Design review of a nanobody against FlgN

The target was the flagellar biosynthesis protein FlgN from Piscirickettsiaceae, possibly a single domain of it.

Target sequence: MIPAVNPKDISHQLDLLLENLTLFETILDQEAIHLHKVDPDSLLALLEKKESVSEEVSNQFQKLSNSLSPNANEPLSLKELLLMESVQSLPKPIIQQLEDANMLATNCYQKNTANGVAVHALSNMNESVLGLLKGQSKSNQTYSASGKATLGKSTTQPLGKA

Starting nanobody, numbered sequentially along the chain: EVQLVESGGGLVQPGGSLRLSCAASGFIVRYFVLAWFRQAPGKEREGVSGIGVRNGDTYYADSVKGRFTISSDNAKNTVYLQMNSLRPEDTAVYYCARLLITRLTSDFGKALAYWGKGTLVTVSS

Structure prediction before any mutation:
């Protein structure tokens, strides 16, 4: 189905998305600074806000993708949406909002990935100290999200226990 | 990569004017909060002026209000500080900053920021 799209509604959705992408990028920048300084209290203070804003961005993006590509089986990415002829027929200010959102989202993905690698590296370096403090519980509740991105960089042999 | 490049500093006589420019890359100025800070020799860095481009908010320190004007040019991804009626006490290195806040407040001087390298302004006869 290709219903008529209200440009004012799309522009409003994009304004909300851009606002939360900007907030998310700002949170990620703050996180990076606190990771660099190894400031765990500040990192903990950001965690709830980071998760809340990330969820809101996801919801707003899904709504936008459904509005612009209602017949798609899965939500199209912002880059894929920009390639659609129907989207390219929208007023130039809306196309600019989409391009800006794509740039902000790309920055957020890159920064979130980089921060996740930093969290993983810090956790590995401090694992023996954390084990002492945790009383040997062996729970991995702190850093699972980014470990997948770095596993493929081992060259010859994974570091095992000696 | 976030980069901020200041330009337009120099030597000027009291009562003169200068316009500082901050060319930004790695982010879209329109969506963020930018500010000018200055640091005189032996002094702490202080906030001079800030701009939240998206909502049009501006702030000026009392010592510069009425003499300095902050503005932006979104097409050039650049923020400006027009400095008029310059005084010897305005002598400082001026830094452009992208503040890690989403709305401009009077406490902007305490915010974490990405910093430019600075441009020297000297006001002397």
């Amino acid at each position: 189905m290709i219903p008529a799209v209200n440009p004012k509604d799309i522009s409003h959705q994009l304004d909300l998305l851009l606002e939360n992408l900007t907030l998310f990028e700002t949170i990620l920048d703050q996180e990076a600074i606190h990771l660099h300084k190894v400031d765990p209290d500040s990192l903990l203070a950001l965690l709830e806000k980071k998760e809340s804003v990330s969820e809101e961005v996801s919801n707003q993006f899904q709504k936008l993708s459904n509005s612009l590509s209602p017949n798609a089986n899965e939500p199209l990415s912002l880059k894929e949406l920009l390639l659609m002829e129907s989207v390219q027929s929208l007023p130039k200010p809306i196309i600019q909002q989409l391009e800006d959102a794509n740039m902000l989202a790309t920055n957020c993905y890159q920064k979130n990935t980089a921060n996740g690698v930093a969290v993983h590296a810090l956790s590995n370096m401090n694992e023996s100290v954390l084990g002492l403090l945790k009383g040997q519980s062996k729970s991995n509740q702190t850093y699972s999200a980014s470990g997948k991105a770095t596993l493929g960089k081992s060259t010859t042999q994974p570091l095992g226990k000696a | 990569e976030v980069q901020l490049v200041e330009s337009g500093g120099g030597l000027v006589q009291p009562g003169g004017s200068l316009r500082l420019s901050c060319a930004a890359s790695g982010f879209i100025v329109r969506y963020f909060v930018l500010a000018w800070f200055r640091q005189a020799p032996g002094k702490e860095r202080e906030g001079v002026s800030g701009i939240g481009v998206r909502n049009g908010d501006t702030y000026y320190a009392d010592s510069v209000k009425g003499r300095f004007t902050i503005s932006s040019d979104n097409a050039k991804n650049t923020v400006y500080l027009q400095m008029n009626s310059l005084r010897p006490e305005d002598t400082a290195v001026y830094y452009c900053a992208r503040l890690l806040i989403t709305r401009l407040t009077s406490d902007f001087g305490k915010a974490l920021a990405y910093w430019g390298k600075g441009t020297l302004v000297t006001v002397s006869s």

All binding judgments here rest on predicted structures, so structures and outcomes alike were computed rather than measured.

The first step made the binder mutations F32->L, R54->S and R98->S. F32, in CDR1, had packed against target T22, E25 and L104. R54, in CDR2, had formed a salt bridge and a hydrogen bond with target D15 and rested on E19. R98, in CDR3, had paired with target D29, close to the like charge of K111. Modelled binding dropped sharply against the starting design, which remained the reference. No reliable pose emerged, perhaps because two salt bridges were removed at once.

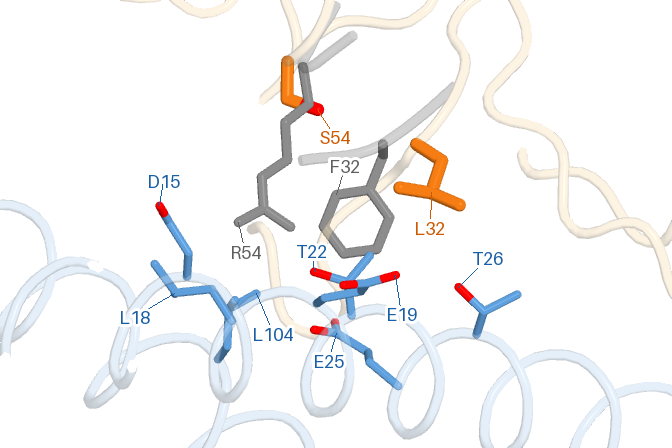
F32->L and R54->S overlaid on the reference pose near target D15, E19, T22 and E25, with old side chains gray, new ones orange and target residues blue. In every panel, a dashed line is a polar contact in that particular model; a bond that most other predictions lack is treated as absent in the text.

The next step combined F32->R, at the contact with target T22, E25 and L104, with G52->D and V53->I, two CDR2 positions without steady contacts. The variant was predicted to bind far worse and could not be placed with confidence. New charges or a crowded CDR2 could have been responsible.

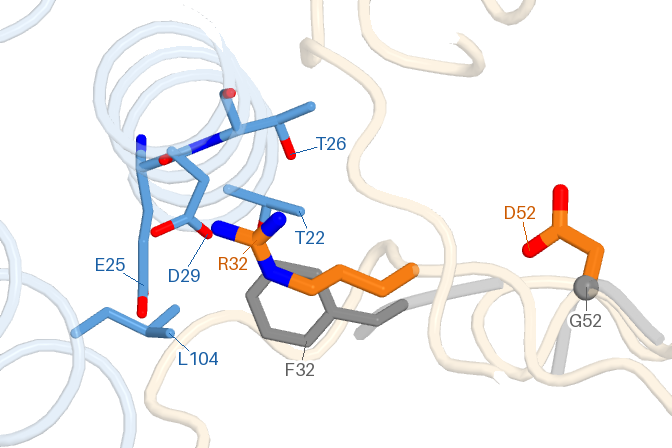
F32->R and G52->D overlaid on the reference pose near target T22, E25 and L104.

Step 3 made I28->F, Y31->W and R98->Q. In CDR1, I28 had lain against target D100 and M103, while Y31 had packed on L18, T22, D100 and L104 and hydrogen-bonded to D100. R98 had supplied the D29 salt bridge. Binding was expected to fall far below the reference, and the pose was uncertain. Larger rings may have fitted poorly, and tryptophan lacked the tyrosine hydroxyl.

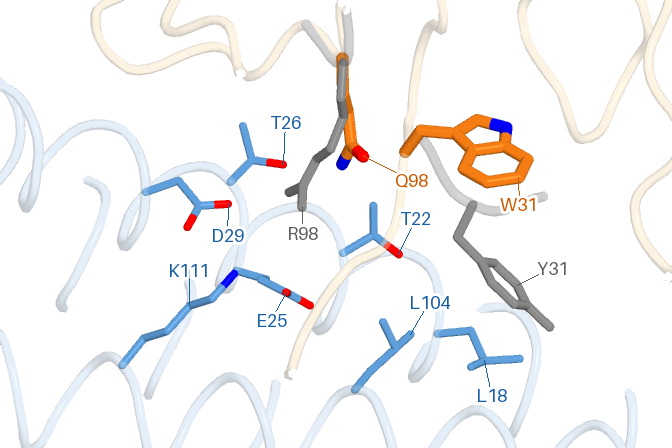
Y31->W and R98->Q overlaid on the reference pose near target L18, T22, D29 and L104.

Step 4 made only L100->V in CDR3, where leucine had packed on target D29, Q30 and I33, with a backbone hydrogen bond to Q30. Predicted binding was reduced. Valine still touched D29 and Q30 but lost I33 and the hydrogen bond, suggesting that a shorter side chain, branched beside the backbone, seated the loop less well.

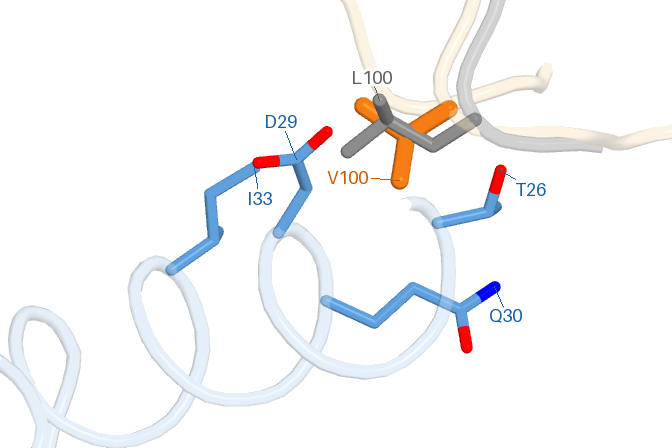
L100->V with target D29, Q30 and I33.

Step 5 introduced Y31->H, R98->Q and L112->F. The binder's tyrosine had bonded to target D100, its arginine had paired with D29, and its CDR3 leucine had rested on I33. The predicted interface was far worse than that of the reference. With no dependable pose and three contacts altered, the cause could not be assigned.

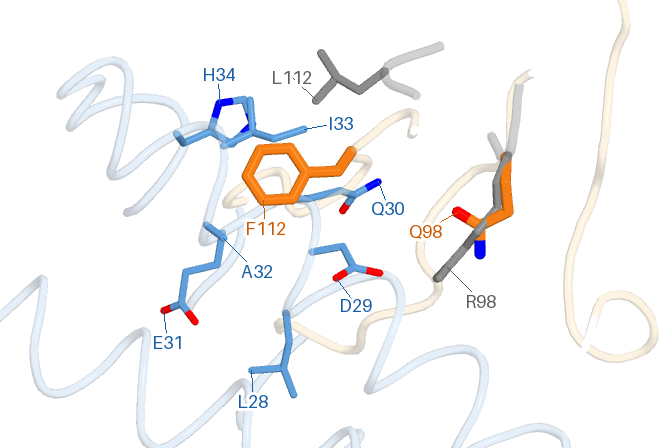
L112->F and R98->Q overlaid on the reference pose near target D29, Q30 and I33.

Step 6 paired F32->G with L100->Y, replacing the ring against target T22, E25 and L104 and the leucine against D29, Q30 and I33. This was a large setback for computed binding, and no convincing complex formed. Glycine may have left a gap, or tyrosine may have been too bulky.

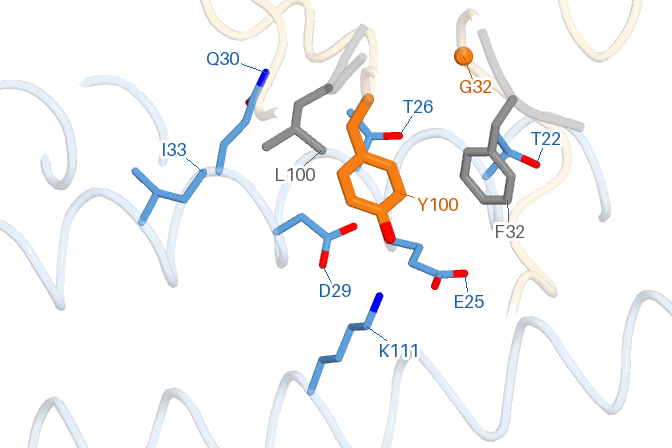
L100->Y and F32->G overlaid on the reference pose near target T22, E25, Q30 and I33.

Step 7 tried I28->L alone, at the contact with target D100 and M103. Binding rose in the model, and this variant became the reference. Leucine touched the same two residues, so the contacts did not explain the gain; its different branching may have fitted the helix surface better.

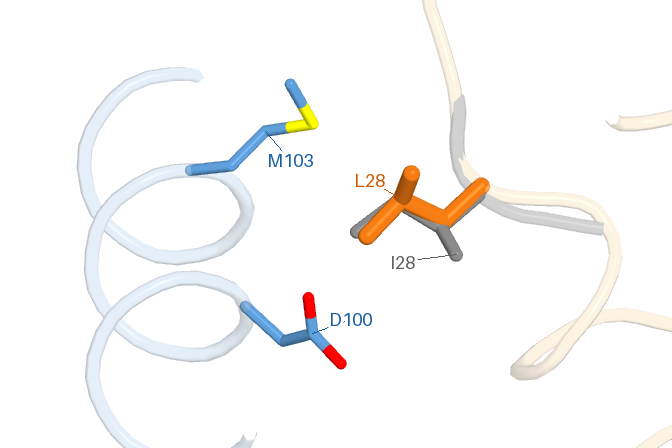
I28->L with target D100 and M103.

Step 8 combined R98->Y, at the salt bridge to target D29, with T102->M in CDR3, where threonine had packed on target L23 and T26. The pair was predicted to bind far worse. It gave no trustworthy pose, and neither mutation could be blamed individually.

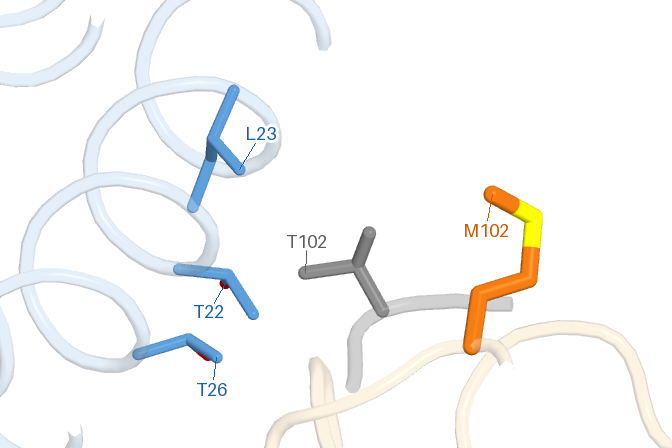
T102->M overlaid on the reference pose near target T22, L23 and T26.

Step 9 made F32->H, R98->Y and S106->P. In the reference, F32 had packed on target T22 and L104, R98 had paired with D29 near K111, and S106 in CDR3 had no steady contact. Binding was expected to increase, and all three mutations entered the reference. The pose shifted: H32 packed against and hydrogen-bonded to target E25, Y98 did the same with D29, and P106 stayed without a steady partner. Polar rings plausibly suited these acidic residues, and tyrosine avoided placing a positive charge near K111. Given step 8, however, the benefit could not be credited to Y98 alone.

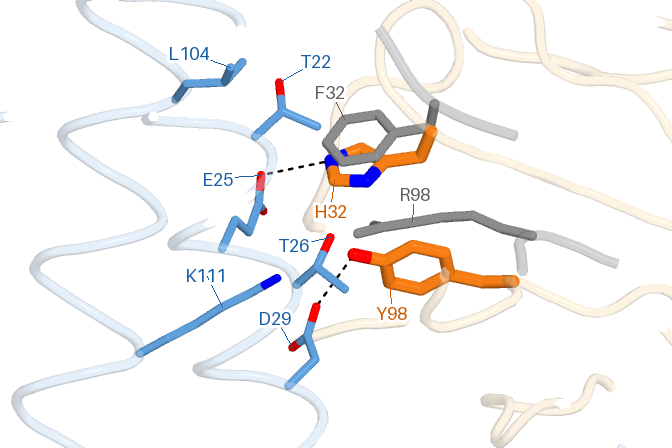
F32->H and R98->Y with target T22, E25, D29 and K111.

Step 10 made L99->F, I101->K and G109->V in CDR3. L99 had no steady contact, I101 had grazed target T26, and G109 had brushed target A162. Predicted binding was greatly reduced, with no settled pose. Such sparse contacts explained little, so the loop's own shape may have suffered.

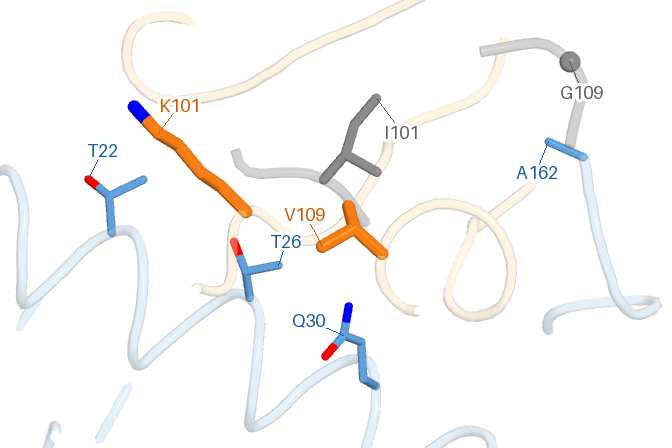
I101->K and G109->V overlaid on the reference pose near target T26 and A162.

Step 11 combined T102->M, at the contact with target L23 and T26, with R103->E, whose arginine had no steady partner. The modelled interface was far worse than the reference's. The binder could not be placed reliably, leaving either mutation a possible cause.

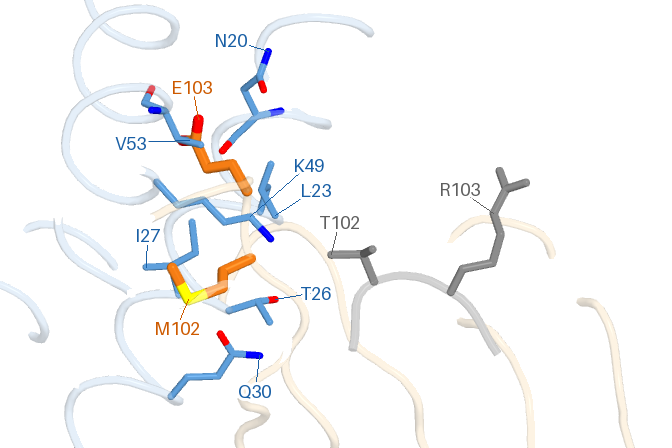
T102->M and R103->E overlaid on the reference pose near target L23, T26 and K49.

Step 12 isolated R103->E, reversing the charge at that same position. It was a large setback for predicted binding, again without a credible pose, so this mutation sufficed to account for step 11. No lost contact explained it, but added negative charge may have been unwelcome near a helix rich in acidic residues.

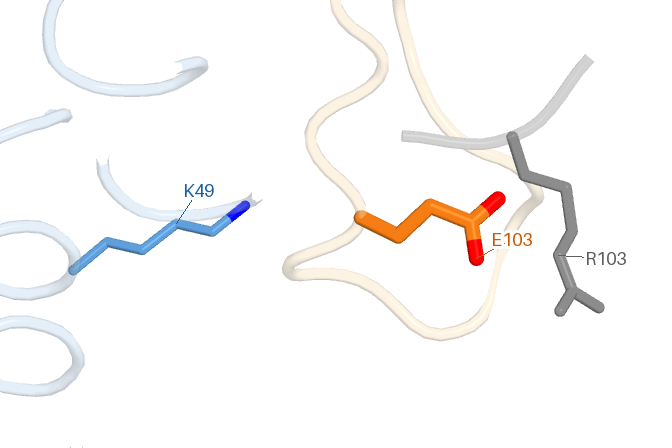
R103->E overlaid on the reference pose near target K49.

Step 13 paired T102->M with K110->G. T102 had packed on target L23 and T26, while K110 in CDR3 had only skimmed target K161 and A162. Modelled binding fell steeply, and the pose was unresolved. Losing a positive charge or loosening the loop with glycine may have contributed.

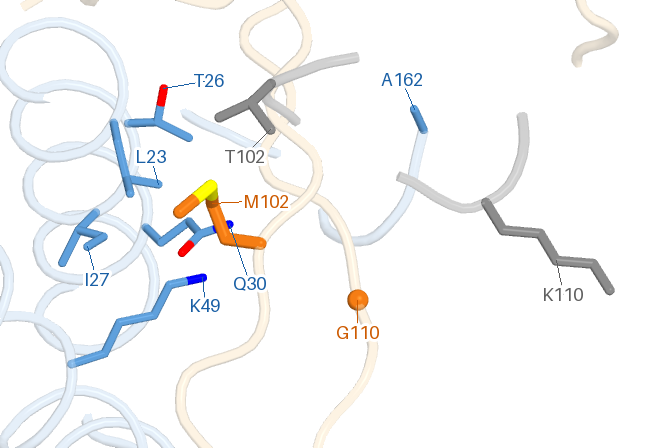
T102->M and K110->G overlaid on the reference pose near target L23, T26 and A162.

Step 14 made Y98->R, I101->G and D107->N. Y98 had packed on and hydrogen-bonded to target D29, I101 had grazed T26, and D107 had no steady contact. The variant was predicted to bind far worse. In a shifted pose, R98 regained the D29 salt bridge and its proximity to target K111, while binder L100 lost its packing on Q30. G101 still grazed T26, and N107 found no steady partner. Charge repulsion or a more flexible loop could have outweighed the restored bridge.

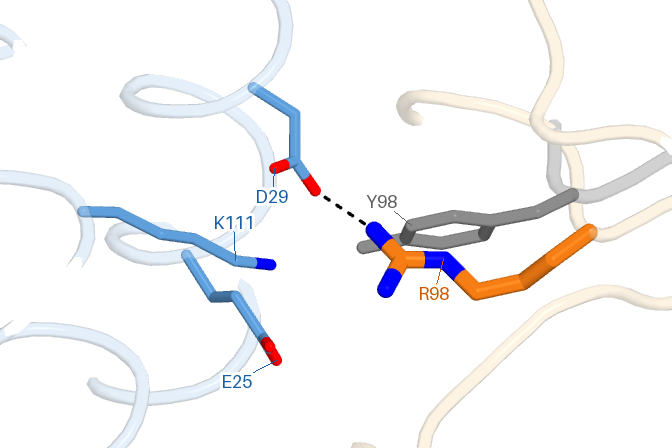
Y98->R with target E25, D29 and K111.

Step 15 made G26->N and Y31->W in CDR1. G26 had lightly touched target E25, N107 and K111; Y31 had packed on L18, D100 and L104 and bonded to D100. Binding was expected to decrease greatly, and no firm pose was found. As in step 3, tryptophan may have fitted poorly, although losing the glycine could also have strained the loop.

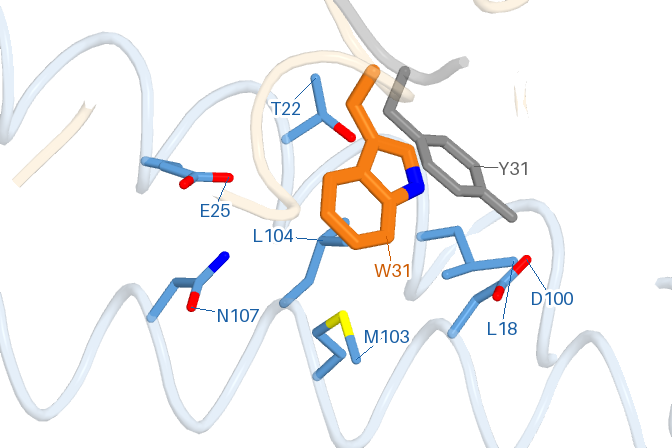
Y31->W overlaid on the reference pose near target L18, D100 and L104.

Step 16 introduced L99->R and L100->N. L99 had no steady contact, whereas L100 had packed on target D29, Q30 and I33 and bonded to Q30 through its backbone. Predicted binding was much reduced, with no reliable placement. Two polar replacements probably removed hydrophobic packing within the loop or against the target.

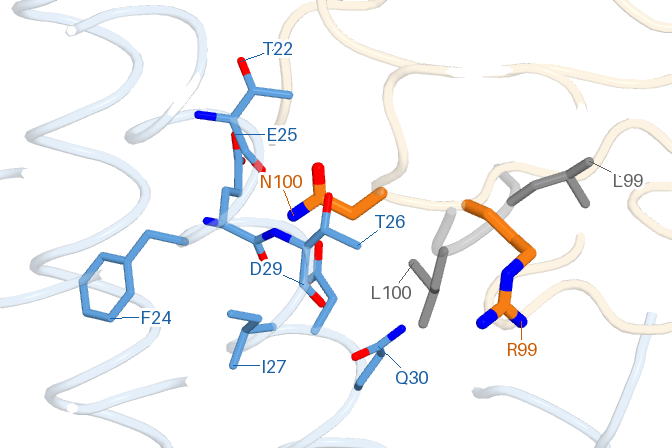
L100->N and L99->R overlaid on the reference pose near target T26, D29 and Q30.

Step 17 made Y31->F, Y98->W and L100->F. The tyrosines had hydrogen-bonded to target D100 and D29 respectively, and the leucine had lain against D29, Q30 and I33. The computed interface was far worse than the reference's, and its pose was doubtful. Losing both hydroxyls while enlarging two CDR3 side chains was a plausible cause.

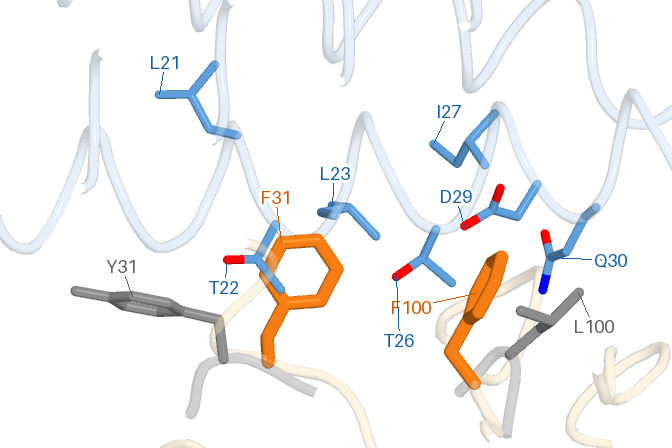
Y31->F and L100->F overlaid on the reference pose near target T22, D29 and Q30.

Step 18 combined V53->G with T102->M. V53 had no steady contact, and T102 had packed on target L23 and T26. The pair improved predicted binding and became the reference. M102 packed on target T22 and L23, while G53 made no steady contact. Binder H32 gained packing on target T22, L112 reached Q30, and Y114 bonded to the D29 backbone, although L100 lost I33. Removing the valine may have made room for methionine to settle, but neither mutation was tested alone. The earlier losses involving T102->M may therefore have reflected its companions.

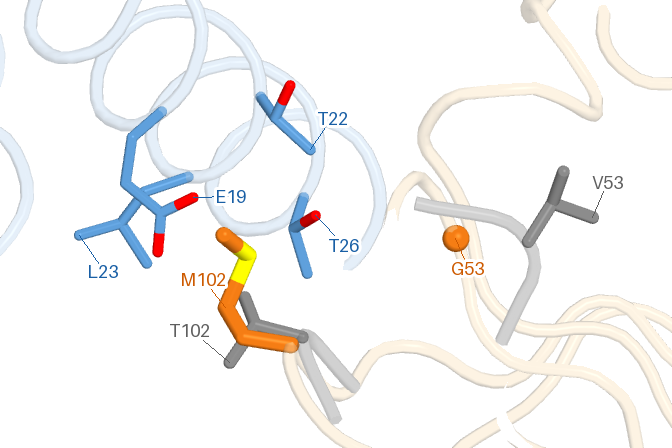
T102->M and V53->G with target E19, T22, L23 and T26.

That design was the best overall, carrying I28->L, F32->H, V53->G, R98->Y, T102->M and S106->P. It was predicted to bind far better than the start, with a confidently modelled interface.

Final sequence: EVQLVESGGGLVQPGGSLRLSCAASGFLVRYHVLAWFRQAPGKEREGVSGIGGRNGDTYYADSVKGRFTISSDNAKNTVYLQMNSLRPEDTAVYYCAYLLIMRLTPDFGKALAYWGKGTLVTVSS

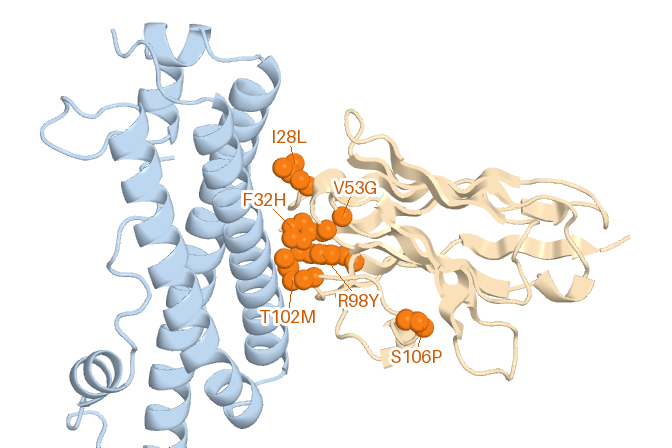
The whole final complex, with the target pale blue, the binder pale orange and side chains that differ from the start shown as orange spheres.

The predictions favored hydrophobic packing on the target's helices, combined with polar partners for its acidic residues. In CDR1, that meant leucine at 28 against target M103 and L104, tyrosine at 31 against L18, T22, L104 and D100, and histidine at 32 bonding to E25. In CDR3, it meant tyrosine at 98 and 114 on target D29, leucine at 100 and 112 around Q30 and I33, and methionine at 102 on T22 and L23, alongside glycine at binder position 53. In the final model, binder R30, R54 and R103 formed salt bridges with target D100, D15 and E19 respectively, and the G26 backbone bonded to K111.

The clearest changes to avoid, each predicted to be harmful alone, were shortening binder L100 to valine and making position 103 acidic. Every variant replacing Y31 also fared far worse in the predictions, though always alongside other mutations. The models also argued for caution with CDR3 residues that made little contact, since these may have held the loop in the shape this target favored.